# Fitting a helical minibinder to a DUF4468 protein

The starting design is a 72-residue minibinder that lays two helices across the strands of its target, a DUF4468 domain-containing protein from Prevotellaceae.

Target sequence: MKHFVWSMLLISIPMTGFAQNTWEQTETKKETVEKVVVVKPNPNQKYLKGAVPVVDGKVVFSKTFEAPGKSAFDIYNIIGKFFQDVTREPNQLNSKIVKADTTDYELGASYEEWLVFQSNAISLDRTRFYYVLKAVCQNGKVTVEMSHIKYFYEEERKPQRYKAEEWITDEEAVNKKNTKLLPITGKFRRKTIDRKDYLFNKIEDLLR

Starting binder: ELTNEGLTKPERTARLLAQVEEIFDLRFEAYELISEIKKLGAENAPEKVARLEEVRAEIPALWDEVFRLNVN

Modelled complex:
Amino acid sequence: MKHFVWSMLLISIPMTGFAQNTWEQTETKKETVEKVVVVKPNPNQKYLKGAVPVVDGKVVFSKTFEAPGKSAFDIYNIIGKFFQDVTREPNQLNSKIVKADTTDYELGASYEEWLVFQSNAISLDRTRFYYVLKAVCQNGKVTVEMSHIKYFYEEERKPQRYKAEEWITDEEAVNKKNTKLLPITGKFRRKTIDRKDYLFNKIEDLLR
Amino acid sequence: ELTNEGLTKPERTARLLAQVEEIFDLRFEAYELISEIKKLGAENAPEKVARLEEVRAEIPALWDEVFRLNVN
């Protein structure tokens, strides 16, 4: 009995995933990107103080997207499909739709995914990354929130649990002078903001 | 037994997401137990093995509760 339980537990834990964030371009593709980029004074600027909003003590990324000419029903179906498609991305683990309300056109999805900090031939630095997406769809607009953000890190060495509210806030991840990210928490803040930007940019593109 | 009686729509959603977050915490406990059992060996950690079995049963039960409340 104990032997079978052990085997089932090992099989039931998702260990699949890519060593790279599939939504993120790598440096090896920079020659195929020909854009005139205004030189930024500080490459960390987008991650500095204010980039991680705190509302009533909770980290919540929120954006309202305008979609003129689309009904709440049209937007609900577009966003619902996107939330479902995200659950099927390569680095997704135990992710699912948790709310699909056609009365008020509200959607919710729970995500567990690999968030990769660094990957090379000899090392893989990544965390299990948890968040919820919620959407409230109305005629001509939708408000999307990314919230309930948590991390489970170093599970094969010394497991650590982190909440975004205690790990990636301005106080925990940005230096006093507001010029750079701190060493340990900074990688979590950067990649969390980058993932949020990707998700919100995809939503904006889908609603055009 | 939880019900949605007397809750506004936003309150129902907030409770739903709070229950999803509780499931995250149980997953963390499961992964921590697996890590400890690997280090100790299952025969040396029978209480951790028993707790892991409980957590594995609790997670689907909490999902059932989440979906039951979402329908009501």

The binder's first helix sets Phe24, Phe28 and Tyr31 against a patch around the target's Tyr130 and Phe152, with salt bridges on either side. Its second helix brings Trp63, Phe67 and Asn70 alongside the target strand running from Lys96 to Lys99. Throughout, residues numbered up to 72 are the binder's, and higher numbers are the target's.

The structures here, and every verdict on whether binding rises, falls or holds, are computed rather than measured. Each variant is made from the best design so far, called the template.

## The central patch and its flanks

Would ordering glycine in place of Leu17, tryptophan in place of Phe28 and tyrosine in place of Asn70 give me a better binder?

Prediction: No, a far worse one. Glycine gives up leucine's contact with Val132 and His148, tryptophan misses Tyr130 and Lys150, and tyrosine drops the hydrogen bond to Val98's backbone. The binder also shifts, losing salt bridges to Asp101 and Lys150.

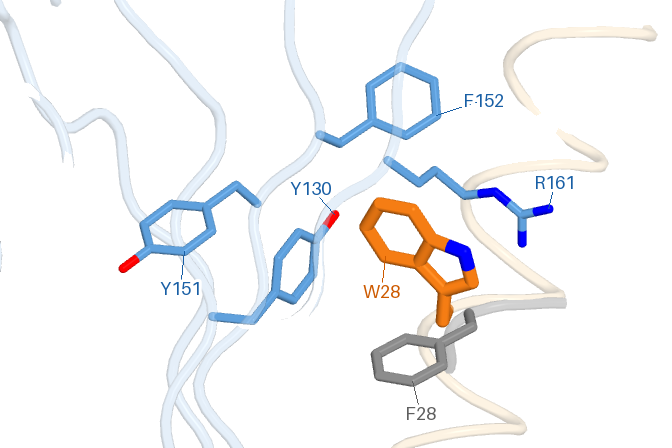
Tryptophan in place of Phe28, overlaid near Tyr130, Phe152 and Arg161, with the old side chain gray, the new one orange and target residues blue. Each close-up shows one of several predicted models, with close polar atoms joined by dashes; some don't hold up in repeat predictions, and the text doesn't count them.

Does the binder attach better with histidine in place of Phe24, leucine in place of Phe28 and asparagine in place of Tyr31?

Prediction: Yes, it attaches better, and this variant becomes the template. His24 stays against Tyr130 and adds a hydrogen bond to Ser110, while Leu28 keeps most of the old ring's contacts. Asn31 hydrogen-bonds to Tyr130 instead of Glu112 and Arg128. The new polar pairings may help, but no single replacement can take the credit.

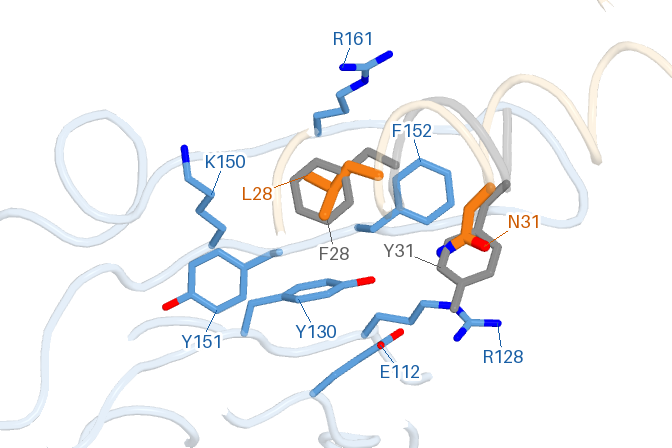
Asparagine in place of Tyr31 and leucine in place of Phe28, near Arg128, Tyr130 and Phe152.

Could aspartate in place of Thr13, tyrosine in place of His24 and glutamate in place of Lys39 weaken the interaction?

Prediction: Yes, it likely becomes much weaker. Tyr24 keeps the Ser110 bond and adds others, but Glu39 loses lysine's hydrogen bond to the Arg157 backbone. Asp13 pairs with Lys99 while putting negative charge beside Glu106, formerly threonine's partner. Trouble on the flanks may outweigh the richer center.

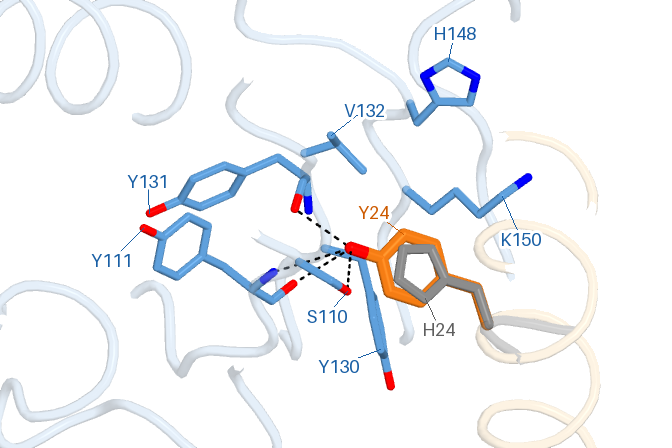
Tyrosine in place of His24, overlaid near Ser110, Tyr111 and Tyr131.

Would you expect phenylalanine in place of His24, tyrosine in place of Asn31 and alanine in place of Ser35 to help the binder engage?

Prediction: No, they should hinder engagement. Tyr31 recovers its bonds to Glu112 and Arg128, but Phe24 cannot hydrogen-bond to Ser110, and Ala35 lacks the hydroxyl that held Glu155's backbone. Those polar losses are a plausible cause.

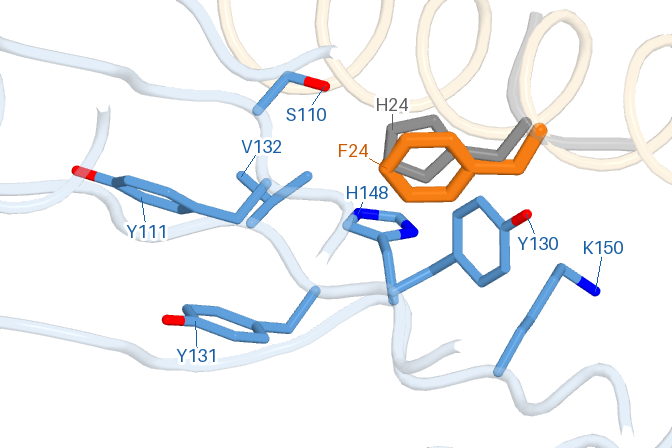
Phenylalanine in place of His24, beside Ser110, Tyr130 and Val132.

What's the binding verdict on histidine in place of Lys9, lysine in place of Thr13 and leucine in place of Lys39?

Prediction: Unfavorable, with much weaker binding. His9 only grazes Asp104, where lysine made a salt bridge. Lys13 gives up hydrogen bonds to Lys99 and Glu106 and sits near the similarly charged Lys134. Leu39 releases Arg157, and the binder shifts, perhaps because both ends of the helix lose their moorings.

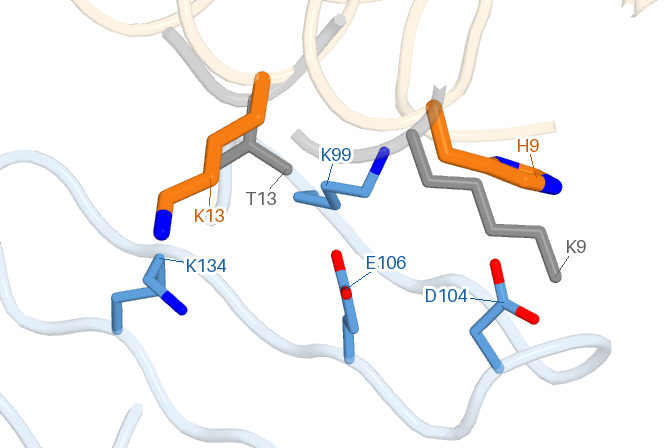
Lysine in place of Thr13 and histidine in place of Lys9, near Asp104, Glu106 and Lys134.

Would I get a better binder by ordering threonine in place of His24?

Prediction: No, a worse binder. Threonine still touches Tyr130, but the Ser110 hydrogen bond disappears, as does Arg27's contact with Tyr130. Polarity alone seems insufficient here: the side chain probably needs reach too.

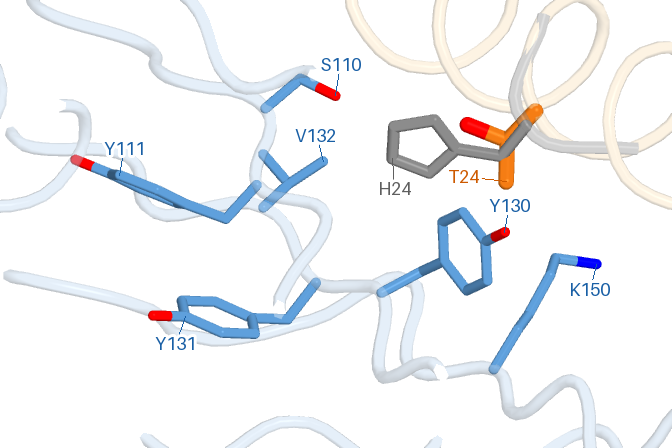
Threonine in place of His24, near Ser110 and Tyr130.

## The salt bridges and Trp63

Is attachment better with arginine in place of Lys9, leucine in place of Glu21 and glutamate in place of Lys39?

Prediction: No, the binder attaches far less well. It cannot be placed reliably on the target, so its new contacts are unknown. In the template, Lys9 pairs with Asp104, Glu21 with Lys150 and Lys39 with Arg157's backbone. Arginine preserves its position's charge, but the other replacements remove the chemistry those pairings use.

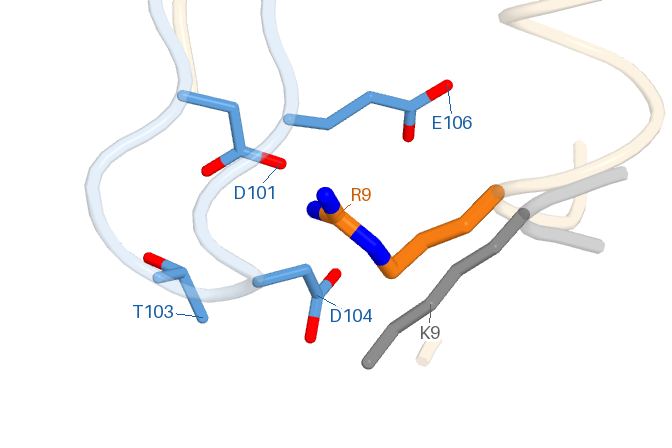
Arginine in place of Lys9, laid onto the template's pose near Asp101, Asp104 and Glu106.

Could the interaction weaken with phenylalanine in place of His24, leucine in place of Arg27 and phenylalanine in place of Trp63?

Prediction: Yes, likely by a lot. No trustworthy arrangement of the complex emerges. The replacements remove the groups that bond to Ser110, Asn94 and Glu112 and shrink the ring lying over Lys96 and Val98, any of which could contribute.

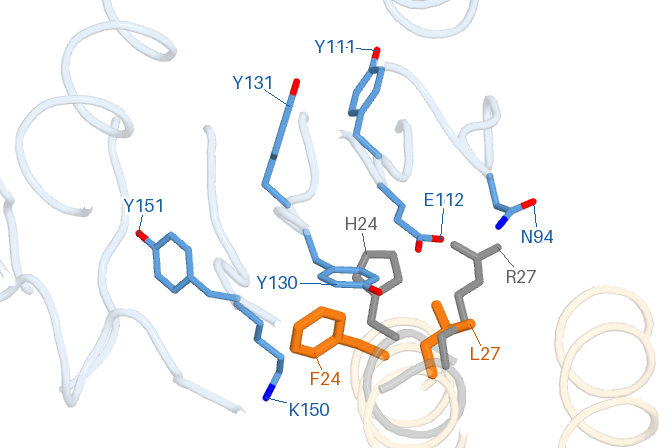
Phenylalanine in place of His24 and leucine in place of Arg27, laid onto the template's pose near Asn94, Glu112 and Tyr130.

Should histidine in place of Lys9, glutamine in place of Asp25 and isoleucine in place of Trp63 help engagement?

Prediction: No, they should hinder it severely. Where this variant sits is also uncertain. Likely costs include the template's salt bridges from Lys9 to Asp104 and from Asp25 to Lys150, along with tryptophan's broad cover over Lys96 and Val98.

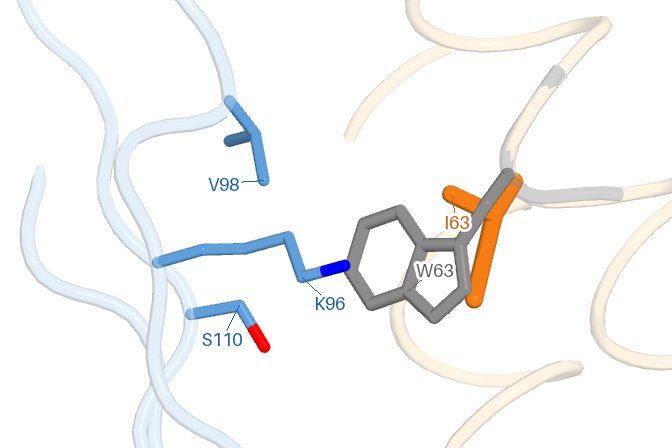
Isoleucine in place of Trp63, laid onto the template's pose near Lys96, Val98 and Ser110.

## Around Phe152 and the neighboring loop

What's the verdict on tryptophan in place of Leu28, tyrosine in place of Asn31 and glutamate in place of Phe67?

Prediction: Unfavorable, with weaker binding. Trp28 extends leucine's contacts to Lys150 and Tyr151, and Tyr31 bonds to Glu112 and Arg128. Glu67, however, loses phenylalanine's contact with Lys96 and forms no lasting salt bridge in return. An opposite charge does not guarantee a partnership with a nearby lysine.

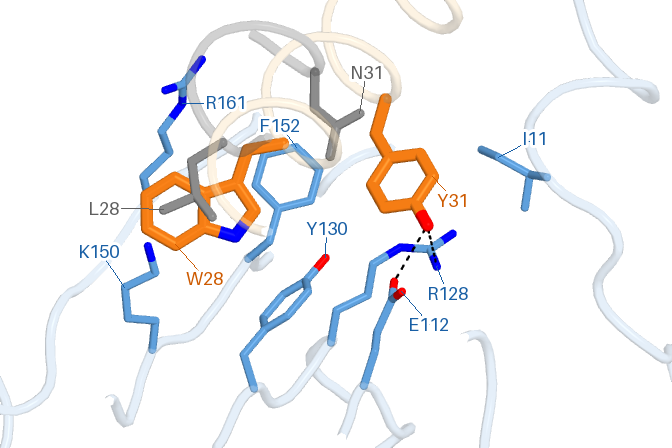
Tryptophan in place of Leu28 and tyrosine in place of Asn31, near Glu112, Arg128 and Phe152.

Would ordering phenylalanine in place of Leu28, tyrosine in place of Asn31 and phenylalanine in place of Ser35 improve on my current binder?

Prediction: Yes, this is a better binder and the new template. Phe28 and Tyr31 restore their starting contacts, while Phe35 trades serine's bond to Glu155 for a seat against the loop residues Glu156, Arg157 and Pro159. Farther away, the backbones of Asn70 and Ala100 form a hydrogen bond. Covering the loop may help, though this variant does not isolate that effect.

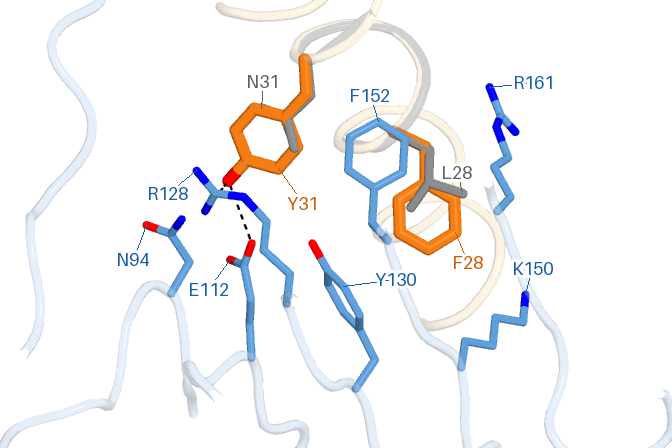
Phenylalanine in place of Leu28 and tyrosine in place of Asn31, overlaid near Glu112, Tyr130 and Phe152.

## Across the sheet from Val98 to Tyr130

Could leucine in place of Asn70 weaken the interaction?

Prediction: Yes, it likely weakens it greatly. Leucine rests against Val98, Lys99 and Ala100, but the backbone bond to Ala100 is gone, and neighboring Val71 loses contact with Lys99 and Ala100. The side chain seems to influence how the binder's tail lines up with this strand.

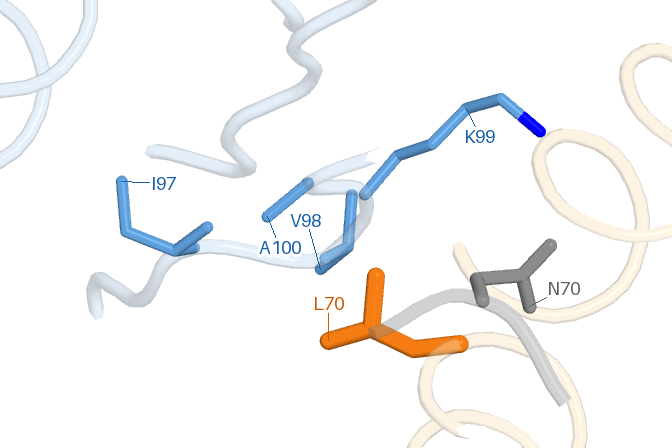
Leucine in place of Asn70, beside Val98, Lys99 and Ala100.

Would you expect tryptophan in place of His24 to help the binder engage?

Prediction: Yes, it should help, and Trp24 joins the template. Tryptophan retains the Ser110 bond and Tyr130 contact while spreading onto Tyr131, Val132, His148 and Lys150. Its likely advantage is a much larger ring that still carries a hydrogen-bond donor. Next door, Asp25 switches its salt bridge from Lys150 to Arg161.

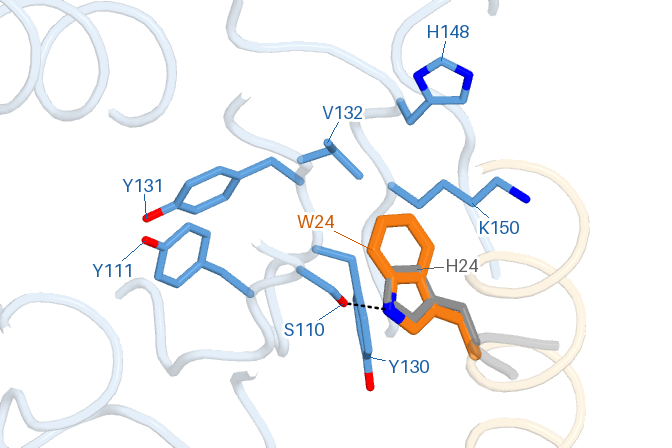
Tryptophan in place of His24, among Ser110, Tyr130, Val132 and His148.

How does binding fare with proline in place of Asp25, valine in place of Arg27 and arginine in place of Trp63?

Prediction: Unfavorably, becoming far weaker. The modelled complex is too uncertain to show contacts. The template's salt bridges to Arg161 and Glu112 depend on Asp25 and Arg27, proline may distort the helix, and arginine would bring positive charge to where tryptophan lies against Lys96.

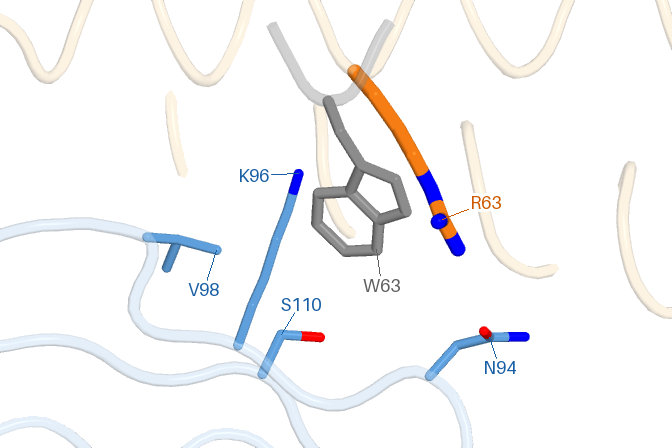
Arginine in place of Trp63, with Asn94, Lys96, Val98 and Ser110.

Would ordering valine in place of Phe28 give me a better binder?

Prediction: No, an equivalent one, so the template keeps Phe28. Valine loses Lys150 but still meets Tyr130, Phe152 and Arg161, suggesting that a modest hydrophobic side chain is enough here.

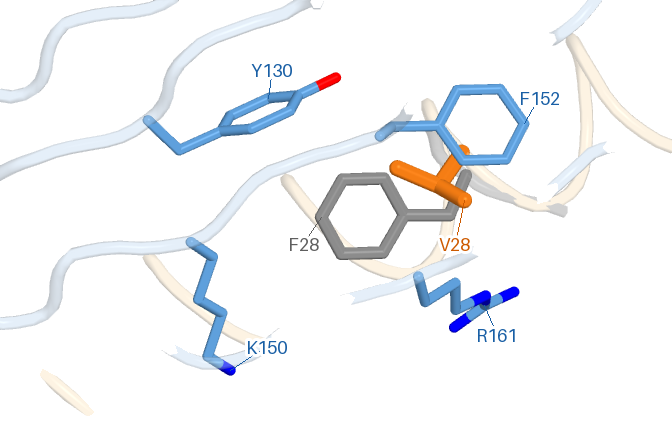
Valine in place of Phe28, near Tyr130, Lys150, Phe152 and Arg161.

Does the binder attach better with tryptophan in place of Ile34, methionine in place of Leu52 and valine in place of Asn70?

Prediction: No, it attaches far less well. Positions 34 and 52 make no lasting target contact before or after, though they could affect the binder's fold. Val70 touches Val98 and Lys99 but loses the Ala100 backbone bond, echoing leucine.

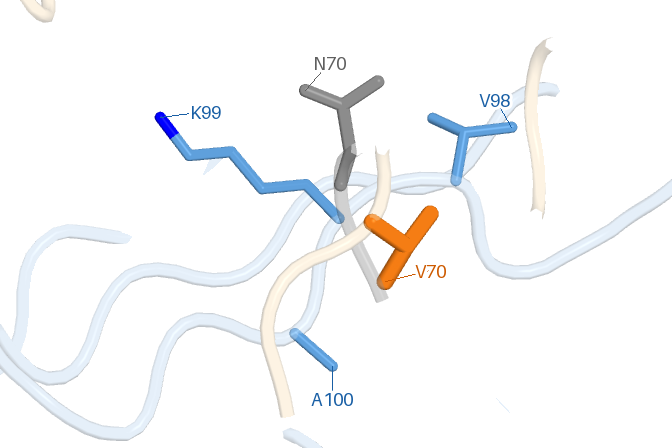
Valine in place of Asn70, beside Val98, Lys99 and Ala100.

Could histidine in place of Asn70 weaken the interaction?

Prediction: Unlikely; it should stay similar, and the template keeps Asn70. Histidine gives up close contact with Lys99 but preserves the backbone bond to Ala100. That fits the idea that alignment with the strand matters more here than side-chain packing.

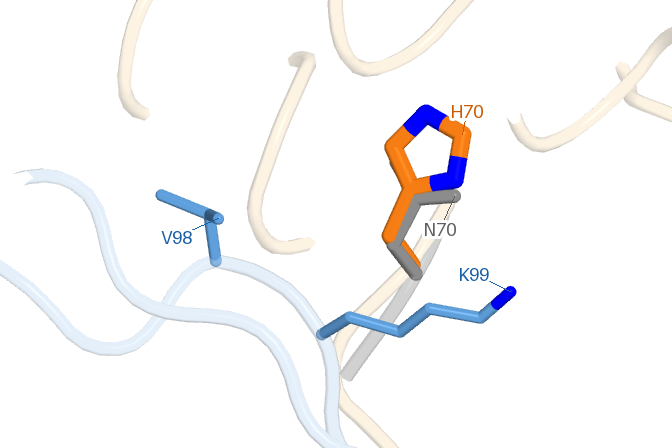
Histidine in place of Asn70, near Val98 and Lys99.

## What this target wants

The best design overall is the template carrying Trp24, predicted to bind far better than the start. Because positions 28 and 31 return to their original residues, it differs only by tryptophan in place of Phe24 and phenylalanine in place of Ser35.

Final binder: ELTNEGLTKPERTARLLAQVEEIWDLRFEAYELIFEIKKLGAENAPEKVARLEEVRAEIPALWDEVFRLNVN

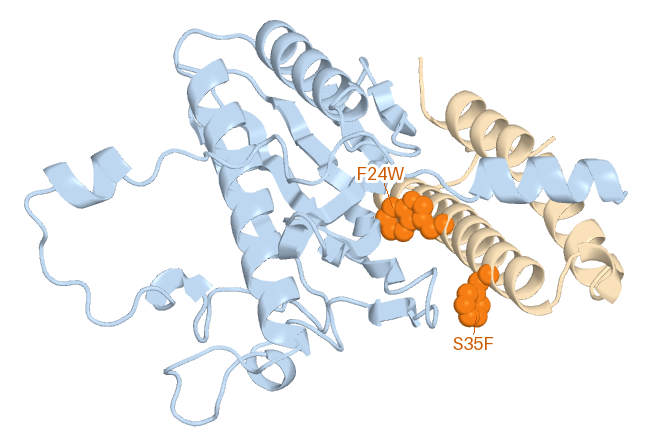
The final complex, with the target pale blue, the binder pale orange and the changed side chains, Trp24 and Phe35, as orange spheres.

The predictions favor a large ring at position 24 that covers the sheet and hydrogen-bonds to Ser110, with tryptophan the best-supported choice. Position 28 accepts either phenylalanine or valine. Tyr31, bonding to Glu112 and Arg128, and Phe35, lying against the loop, are favored as part of a combination. Position 70 does best with asparagine or histidine, polar residues that preserve the backbone pairing with Ala100.

Evidence for the surrounding positions comes from grouped replacements and is less direct. It favors keeping the charges of Lys9, Glu21, Asp25 and Arg27 and the hydrophobic surfaces of Leu17, Trp63 and Phe67. The same grouped evidence cautions against a charge at 13, proline at 25 or replacing Lys39. The clearest predicted losses to avoid, each seen on its own, come from short threonine at 24 and leucine at 70.